Designing a nanobody against a Flavobacteriales helix-turn-helix protein

The target is a helix-turn-helix protein from Flavobacteriales, or possibly one domain of it: MAIKNDKKKLNKTNALINKHLCNFIADKFLRVTKNQEGKSISQNQYSDMVGLSSSTISKLKSLEGYNIPISTIYNICRHEKYSLKVLFKEFEDKYGVDIPE

The starting nanobody, numbered sequentially along its chain, is: EVQLLESGGGEVQPGGSLRLSCAASGFTVRNYWMSWYRQAPGKQREWVSIIFLSGNTDYAESVKGRFTISRDNAKNTLYLQMSSLRAEDTAVYYCARVKSLAPGYDESGVDYWGQGTLVTVKP

This is the structural model for those sequences.
């Protein structure tokens, strides 16, 4: 019984982490999708440049998010010329108190 | 059930100020993207401002620098502080809960609407 309670709590925590991380990425990079020259481009063009499907970008822009793979985060950060270390530092600074230990 | 109840609308002179409130029930505003829209007579409803889960905000160009969106998590309430009001700000203002970030913050991303509150800026 204790193991089932821990797994159910962990599943809720994982969903919350994924929701917040997706929302953070969408807020930071996907409000207006841009090419590397800073010009606004379509979501389809952006998804092509970062090597993702447009449906993946749409899931990032949904409130619920999804179970985002680290490779997706890296592909977006590489396009944005943004450090993964800095991204996760900022994420923890904004949401660290909301994530159960 | 989800409810959004706007208040604070009314008549105001040009250059005046108003604060709109949106009391939410059935959900926690901190956990959602929250937004204001407005509809002037005879026009399509347009996006005004959004507040993200992070607390970051964005504004339509026509209101930037004059309007401020905020939330009070303890009161579960969204606000729109309007300053330097102009005749073209006359509209019904709607509180909205947002489920997805549509291009241009189009209203297709909204899943719940308030009933609206009328703001009239006298000529």
């Amino acid at each position: 019984m204790a193991i089932k309670n821990d797994k159910k709590k962990l599943n809720k925590t994982n969903a919350l982490i994924n929701k917040h991380l997706c929302n953070f990425i969408a807020d930071k990079f996907l409000r207006v999708t841009k090419n590397q020259e800073g010009k606004s481009i379509s979501q389809n063009q952006y998804s092509d440049m970062v090597g993702l499907s447009s449906s993946t970008i749409s899931k990032l822009k949904s409130l619920e998010g999804y179970n985002i793979p680290i490779s997706t985060i890296y592909n977006i950060c590489r396009h944005e010329k943004y450090s993964l270390k800095v991204l996760f530092k900022e994420f923890e600074d904004k949401y660290g108190v909301d994530i159960p230990e | 059930e989800v409810q959004l109840l706007e208040s604070g609308g009314g008549e105001v002179q040009p250059g005046g100020s108003l604060r709109l409130s949106c009391a939410a029930s059935g959900f926690t505003v901190r956990n959602y993207w929250m937004s204001w829209y407005r509809q002037a007579p005879g026009k399509q409803r347009e996006w005004v401002s959004i507040i993200f889960l992070s607390g970051n905000t964005d504004y339509a160009e026509s209101v930037k620098g004059r309007f401020t969106i905020s939330r009070d998590n303890a009161k579960n309430t969204l606000y729109l502080q309007m300053s330097s009001l102009r005749a073209e700000d006359t509209a019904v203002y709607y509180c909205a809960r947002v489920k997805s970030l549509a291009p241009g913050y189009d209203e297709s991303g909204v899943d719940y609407w308030g009933q609206g509150t009328l703001v009239t800026v006298k000529p």

All structures and binding effects described here are computed predictions, not measurements.

Problem: In the starting nanobody, Ser54 of CDR2 hydrogen-bonds to target Asp27 and rests against Lys94. In CDR3, Ser100 grazes target Lys61 and Ser62, while Leu101 packs against Lys61 and pairs backbones with it. What does S54G/S100R/L101T do?

Solution: It is predicted to weaken binding greatly, and no reliable pose emerges. Losing the serine hydroxyl or the leucine's nonpolar bulk could be responsible, but the mutations cannot be separated. The starting design remains the current lead.

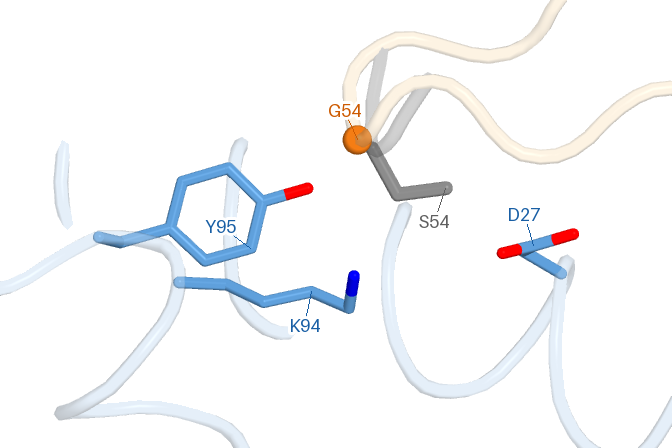
S54G on the starting pose, with the old side chain gray, the new one orange, and target Asp27, Lys94 and Tyr95 blue. In every panel, a dashed line is a polar contact in that particular model; the discussion ignores those that don't recur across predictions.

Problem: The binder's Trp33, in CDR1, lies against target Asn23, Lys61, Ser62 and Leu63. Its Asp58, in CDR2, forms a salt bridge with target Arg31. How does W33N/D58S fare?

Solution: This design is expected to be a much weaker binder, with no convincing placement on the target. It gives up both a broad aromatic surface and a charge pair, and either loss could matter.

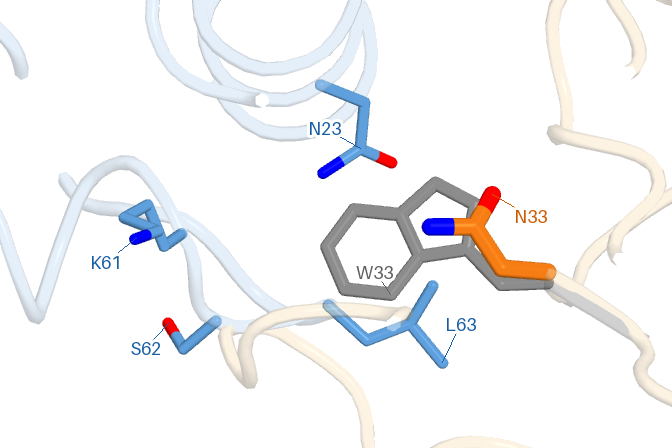
W33N on the starting pose, near target Asn23, Lys61, Ser62 and Leu63.

Problem: Asn56, in the binder's CDR2, hydrogen-bonds to target Asp27. What follows from N56E alone?

Solution: The mutation is predicted to strengthen binding, and this design becomes the current lead. Glu56 lies against target Arg31 and forms a salt bridge with it, which suggests that an acid suits this basic neighbor. Target Asp27 now hydrogen-bonds with binder Trp33 and the backbone of Leu53.

There are costs too. Binder Arg30 loses its salt bridge to target Asp98 and sits near the like-charged Lys94. Binder Asn31 loses a backbone hydrogen bond to target Lys19, and binder Trp33 leaves target Asn23.

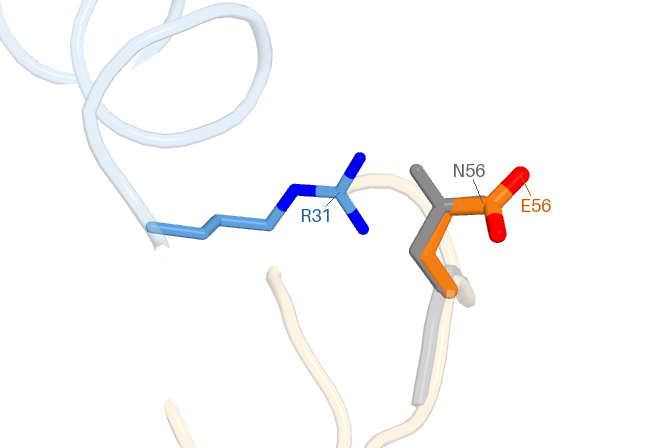
N56E beside target Arg31, with the old binder laid onto the new pose.

Problem: Binder Asn31, in CDR1, brushes target Leu63, and Thr57, in CDR2, has no lasting contact. Binder Leu101 still packs and hydrogen-bonds with target Lys61. What is the effect of N31E/T57S/L101F?

Solution: The result is expected to be a stronger binder, and all three mutations enter the current lead. Phe101 keeps the backbone pairing with target Lys61 and spreads across Ala26, Leu30, Arg31 and Lys61. Binder Ser100 settles against target Ser62, although the Glu56 salt bridge is lost. Since Glu31 and Ser57 gain no contacts, the larger ring covering nonpolar surface is the likeliest explanation, though it is not tested alone here.

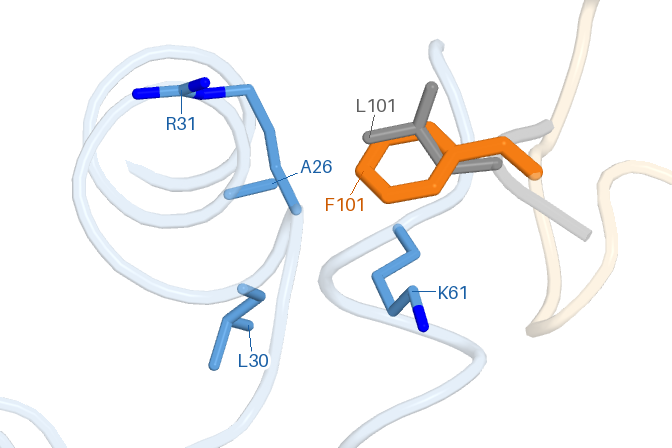
L101F among target Ala26, Leu30, Arg31 and Lys61.

Problem: Binder Phe101 now covers that patch. Further along CDR3, Pro103 skims target Gln43 and Lys61, and Tyr105 just reaches target Arg31. What happens with F101Q/P103W/Y105R?

Solution: These mutations are predicted to weaken binding sharply, leaving no dependable pose. Polar glutamine may be a poor substitute for the phenyl ring, though added bulk at 103 or a positive charge near target Arg31 could also contribute.

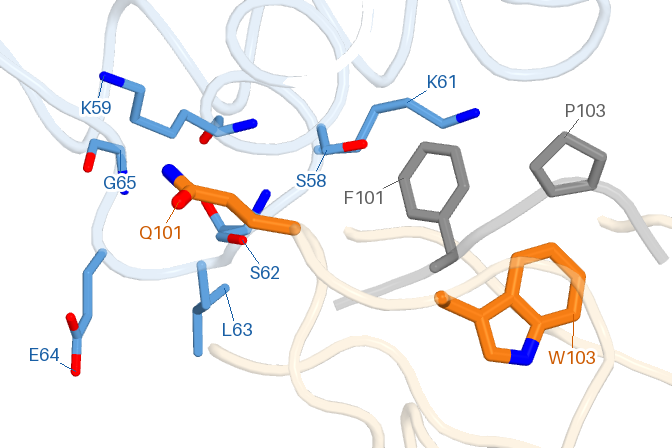
F101Q/P103W on the earlier pose, near target Ser58, Lys59 and Lys61 through Gly65.

Problem: Binder Trp33 hydrogen-bonds to target Asp27 and leans on Lys61, Ser62 and Leu63. In CDR2, Leu53 touches target Asn23 and bonds to Asp27 through its backbone, while binder Ser100 meets target Ser62. How does W33N/L53K/S100Q compare?

Solution: A far weaker binder is expected, and its position on the target is uncertain. Exchanging two hydrophobic side chains for polar ones plausibly removes useful packing, but the share of each mutation is unknown.

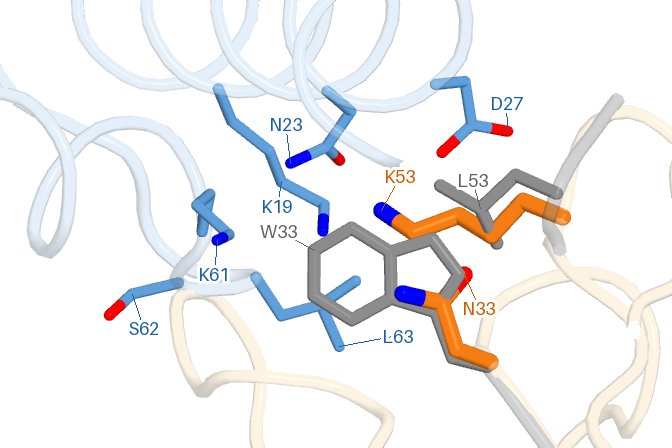
W33N/L53K on the earlier pose, near target Lys19, Asn23, Asp27 and Lys61 through Leu63.

Problem: Binder Trp33 shares target Asp27 with Phe52 of CDR2, which also lies against target Arg31. What does W33Q/F52Y bring?

Solution: The pair is predicted to weaken binding severely, with no trustworthy pose. Glutamine can donate a hydrogen bond as tryptophan does, but probably cannot replace its flat face. The added tyrosine hydroxyl may also be at fault.

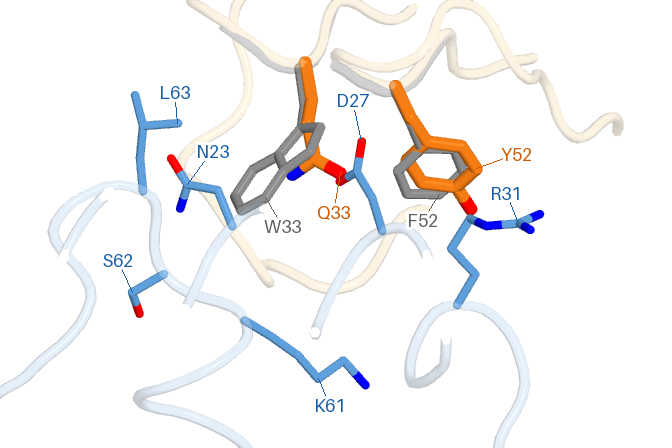
W33Q/F52Y on the earlier pose, near target Asn23, Asp27, Arg31 and Lys61 through Leu63.

Problem: Binder Glu56 rests against target Arg31. In CDR3, Pro103 lightly touches target Gln43 and Lys61, and Gly109 has no regular partner. What comes of E56N/P103L/G109P?

Solution: This design is expected to be a much weaker binder and cannot be placed reliably. It undoes the earlier favorable mutation at 56, and removing one proline while adding another may reshape CDR3.

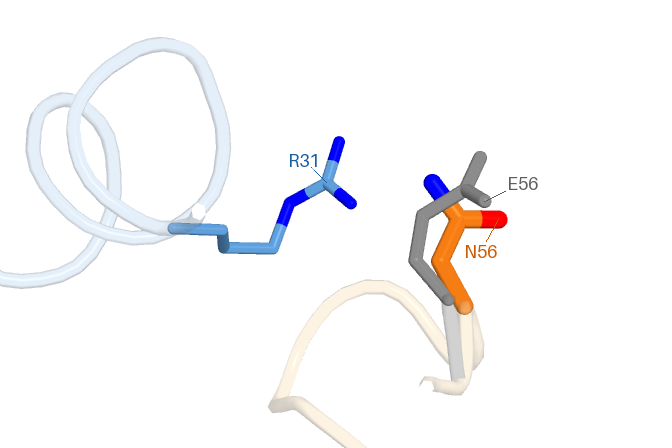
E56N on the earlier pose, beside target Arg31.

Problem: Binder Trp33 spans target Asp27 and Lys61 through Leu63, while binder Tyr105 grazes target Arg31. Does W33N/Y105E help or hurt?

Solution: It is predicted to weaken binding greatly, and no clear pose results. An acid at 105 could in principle pair with target Arg31, but it does not rescue this design. Replacing Trp33 is a recurring feature of large losses, which points to that ring without isolating it.

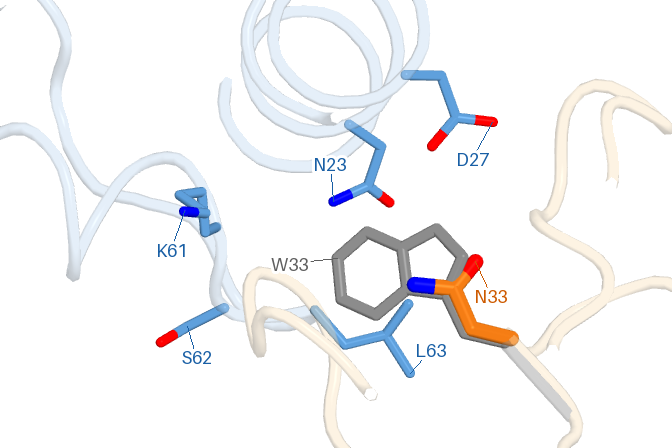
W33N on the earlier pose, near target Asn23, Asp27 and Lys61 through Leu63.

Problem: The binder's small, polar Ser100 sits against Ser62 in a target loop. What does S100I do alone?

Solution: It yields what is expected to be a far weaker binder, without a credible pose. Isoleucine branches close to the backbone and its side chain cannot hydrogen-bond, so it may fit poorly against this loop's polar groups.

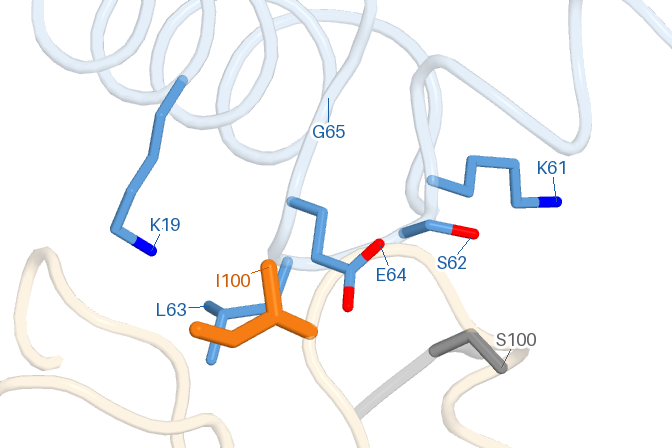
S100I on the earlier pose, near target Lys19 and Lys61 through Gly65.

Problem: Binder Ser100 still contacts target Ser62, and Gly104, also in CDR3, makes no consistent contact. How does S100R/G104A fare?

Solution: The pair is predicted to strengthen binding and joins the current lead. The pose shifts, with Arg100 hydrogen-bonding to target Asn23 and the backbone of Lys61 and Ser62 while lying along Leu63. Binder Ala104 packs against target Arg31 and pairs backbones with it. Binder Trp33 moves from target Lys61 and Ser62 onto Asp27 and Arg31, and binder Glu31 replaces Tyr32 against target Leu63.

Arginine's long reach and hydrogen-bond donors probably suit the target loop, and alanine may steady CDR3. Neither earns sole credit, and the large loss with S54G/S100R/L101T shows that Arg100 is not sufficient in every setting.

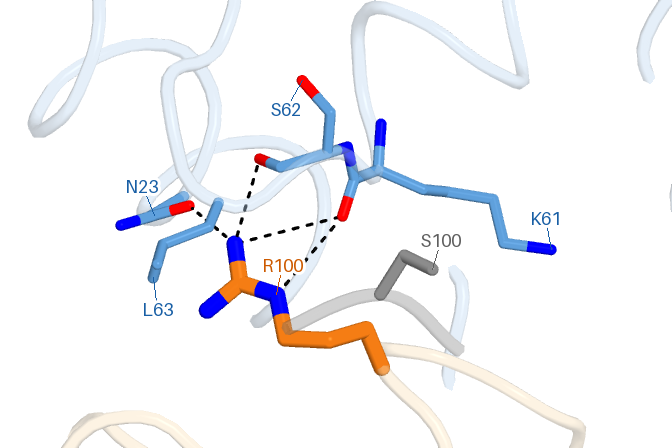
S100R among target Asn23, Lys61, Ser62 and Leu63.

Problem: Binder Arg100 now links target Asn23 with Lys61 through Leu63. Nearby in CDR3, Ala102 brushes target Gln43 and Ala104 holds target Arg31. What follows from R100H/A102P/A104G?

Solution: A much weaker binder is expected. The pose shifts again, His100 merely rests on target Ser62, and neither Pro102 nor Gly104 keeps a stable contact. Binder Trp33 slides from target Asp27 and Arg31 to Asn23 and Lys61. Histidine seems too short to reproduce arginine's hydrogen bonds, and the other mutations may alter the loop's shape.

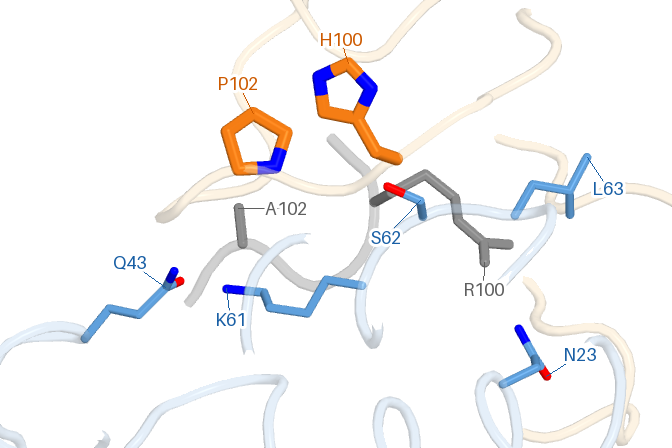
R100H/A102P near target Asn23, Gln43 and Lys61 through Leu63.

Problem: In the current lead, Glu56 again forms a salt bridge with target Arg31. Binder Arg100 bonds to target Asn23, Lys61 and Ser62, while Val110 of CDR3 has no persistent contact. What does E56N/R100P/V110A do?

Solution: It is predicted to weaken binding by a wide margin, leaving the pose unresolved. Asparagine lacks the charge for a salt bridge, and proline has none of arginine's donors, so both sets of polar contacts are probably lost.

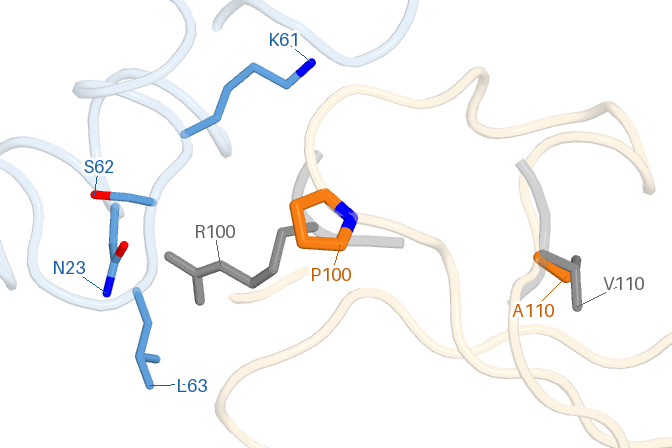
R100P/V110A on the earlier pose, with target Asn23, Lys61, Ser62 and Leu63.

Problem: Binder Phe101 now nestles among target Asn23, Ala26, Asp27 and Lys61, with its backbone bonded to Gln43. Binder Glu56 pairs with target Arg31. How does E56R/F101L compare?

Solution: This is expected to be a far weaker binder, with no settled placement. Arginine at 56 would likely repel target Arg31, and leucine, although tolerated in earlier leads, may fill less space than the ring.

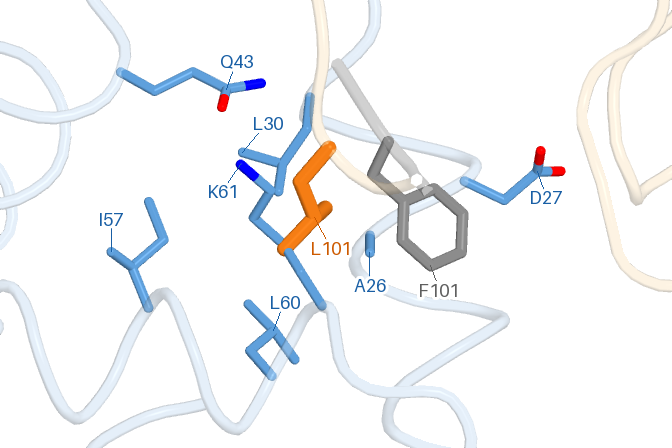
F101L on the earlier pose, near target residues including Ala26, Asp27, Leu30, Gln43 and Lys61.

Problem: The ring of binder Phe101 touches nonpolar Ala26 on the target as well as polar Asn23, Asp27 and Lys61. What is the effect of F101N alone?

Solution: This single mutation is predicted to weaken binding drastically, and no reliable pose remains. The side chain at 101 therefore matters in its own right. Despite its polar neighbors, the site appears to favor a large nonpolar surface over a small amide.

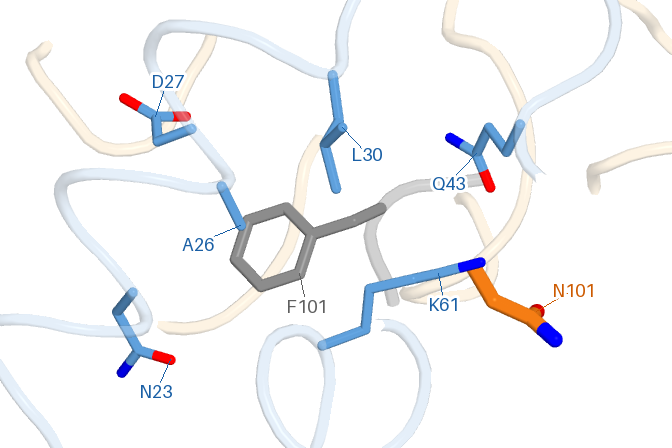
F101N on the earlier pose, among target Asn23, Ala26, Asp27, Leu30, Gln43 and Lys61.

Problem: Binder Phe52 lies against target Arg31. What happens when F52Y adds a hydroxyl to its ring?

Solution: The design is expected to be a much weaker binder and finds no convincing pose. The contacts do not explain so large an effect, though the hydroxyl may be crowded or buried without a partner. This also cautions against blaming the W33Q/F52Y result on position 33 alone.

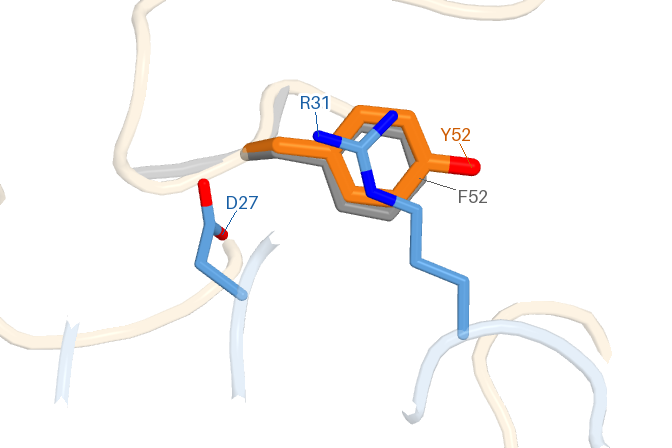
F52Y on the earlier pose, beside target Asp27 and Arg31.

Problem: Binder Arg30, in CDR1, sits near the like charge of target Lys94. In CDR3, Arg100 grips target Asn23 and Lys61 through Leu63, and Phe101 covers the patch around target Ala26. What comes of R30H/R100K/F101V?

Solution: The combination is predicted to weaken binding greatly, with no dependable pose. Any relief of repulsion at 30 is apparently outweighed. Lysine keeps arginine's charge but lacks its spread of donors, and valine is much smaller than phenylalanine.

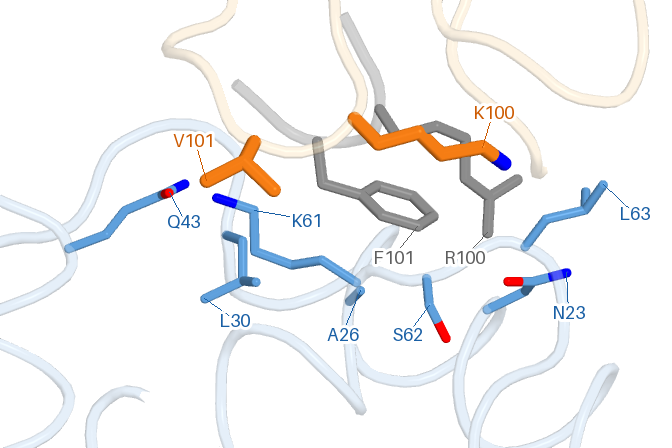
R100K/F101V on the earlier pose, near target Asn23, Ala26, Leu30, Gln43 and Lys61 through Leu63.

The best design overall carries N31E/N56E/T57S/S100R/L101F/G104A and is expected to be a far stronger binder than the start, with a confidently modelled interface: EVQLLESGGGEVQPGGSLRLSCAASGFTVREYWMSWYRQAPGKQREWVSIIFLSGESDYAESVKGRFTISRDNAKNTLYLQMSSLRAEDTAVYYCARVKRFAPAYDESGVDYWGQGTLVTVKP

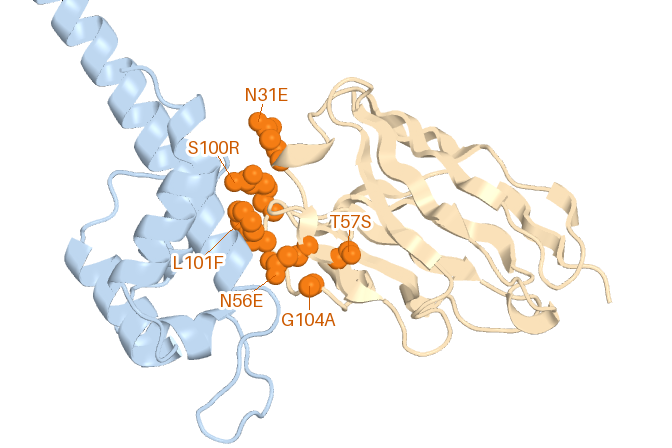
The whole final complex, with the target pale blue, the binder pale orange and side chains that differ from the start as orange spheres.

The predictions favor a binder that covers the target helix around Asn23, Ala26 and Asp27 while holding the loops at Arg31 and Ser62. In CDR3, they favor phenylalanine at 101 against that helix. Beside it they favor arginine at 100, donating hydrogen bonds to target Asn23 and the Lys61 and Ser62 backbone, together with alanine at 104 against target Arg31. That target arginine is also best met by an acid at binder position 56 and the rings of Phe52 and Trp33, while target Asp27 takes hydrogen bonds from binder Trp33 and the backbone at 53 and 54.

The clearest things to avoid, each predicted to weaken binding greatly on its own, are asparagine at 101, isoleucine at 100 and tyrosine at 52. The predictions also disfavor replacing Trp33 with a smaller polar residue or putting a positive charge at 56, although that evidence comes only from combined mutations.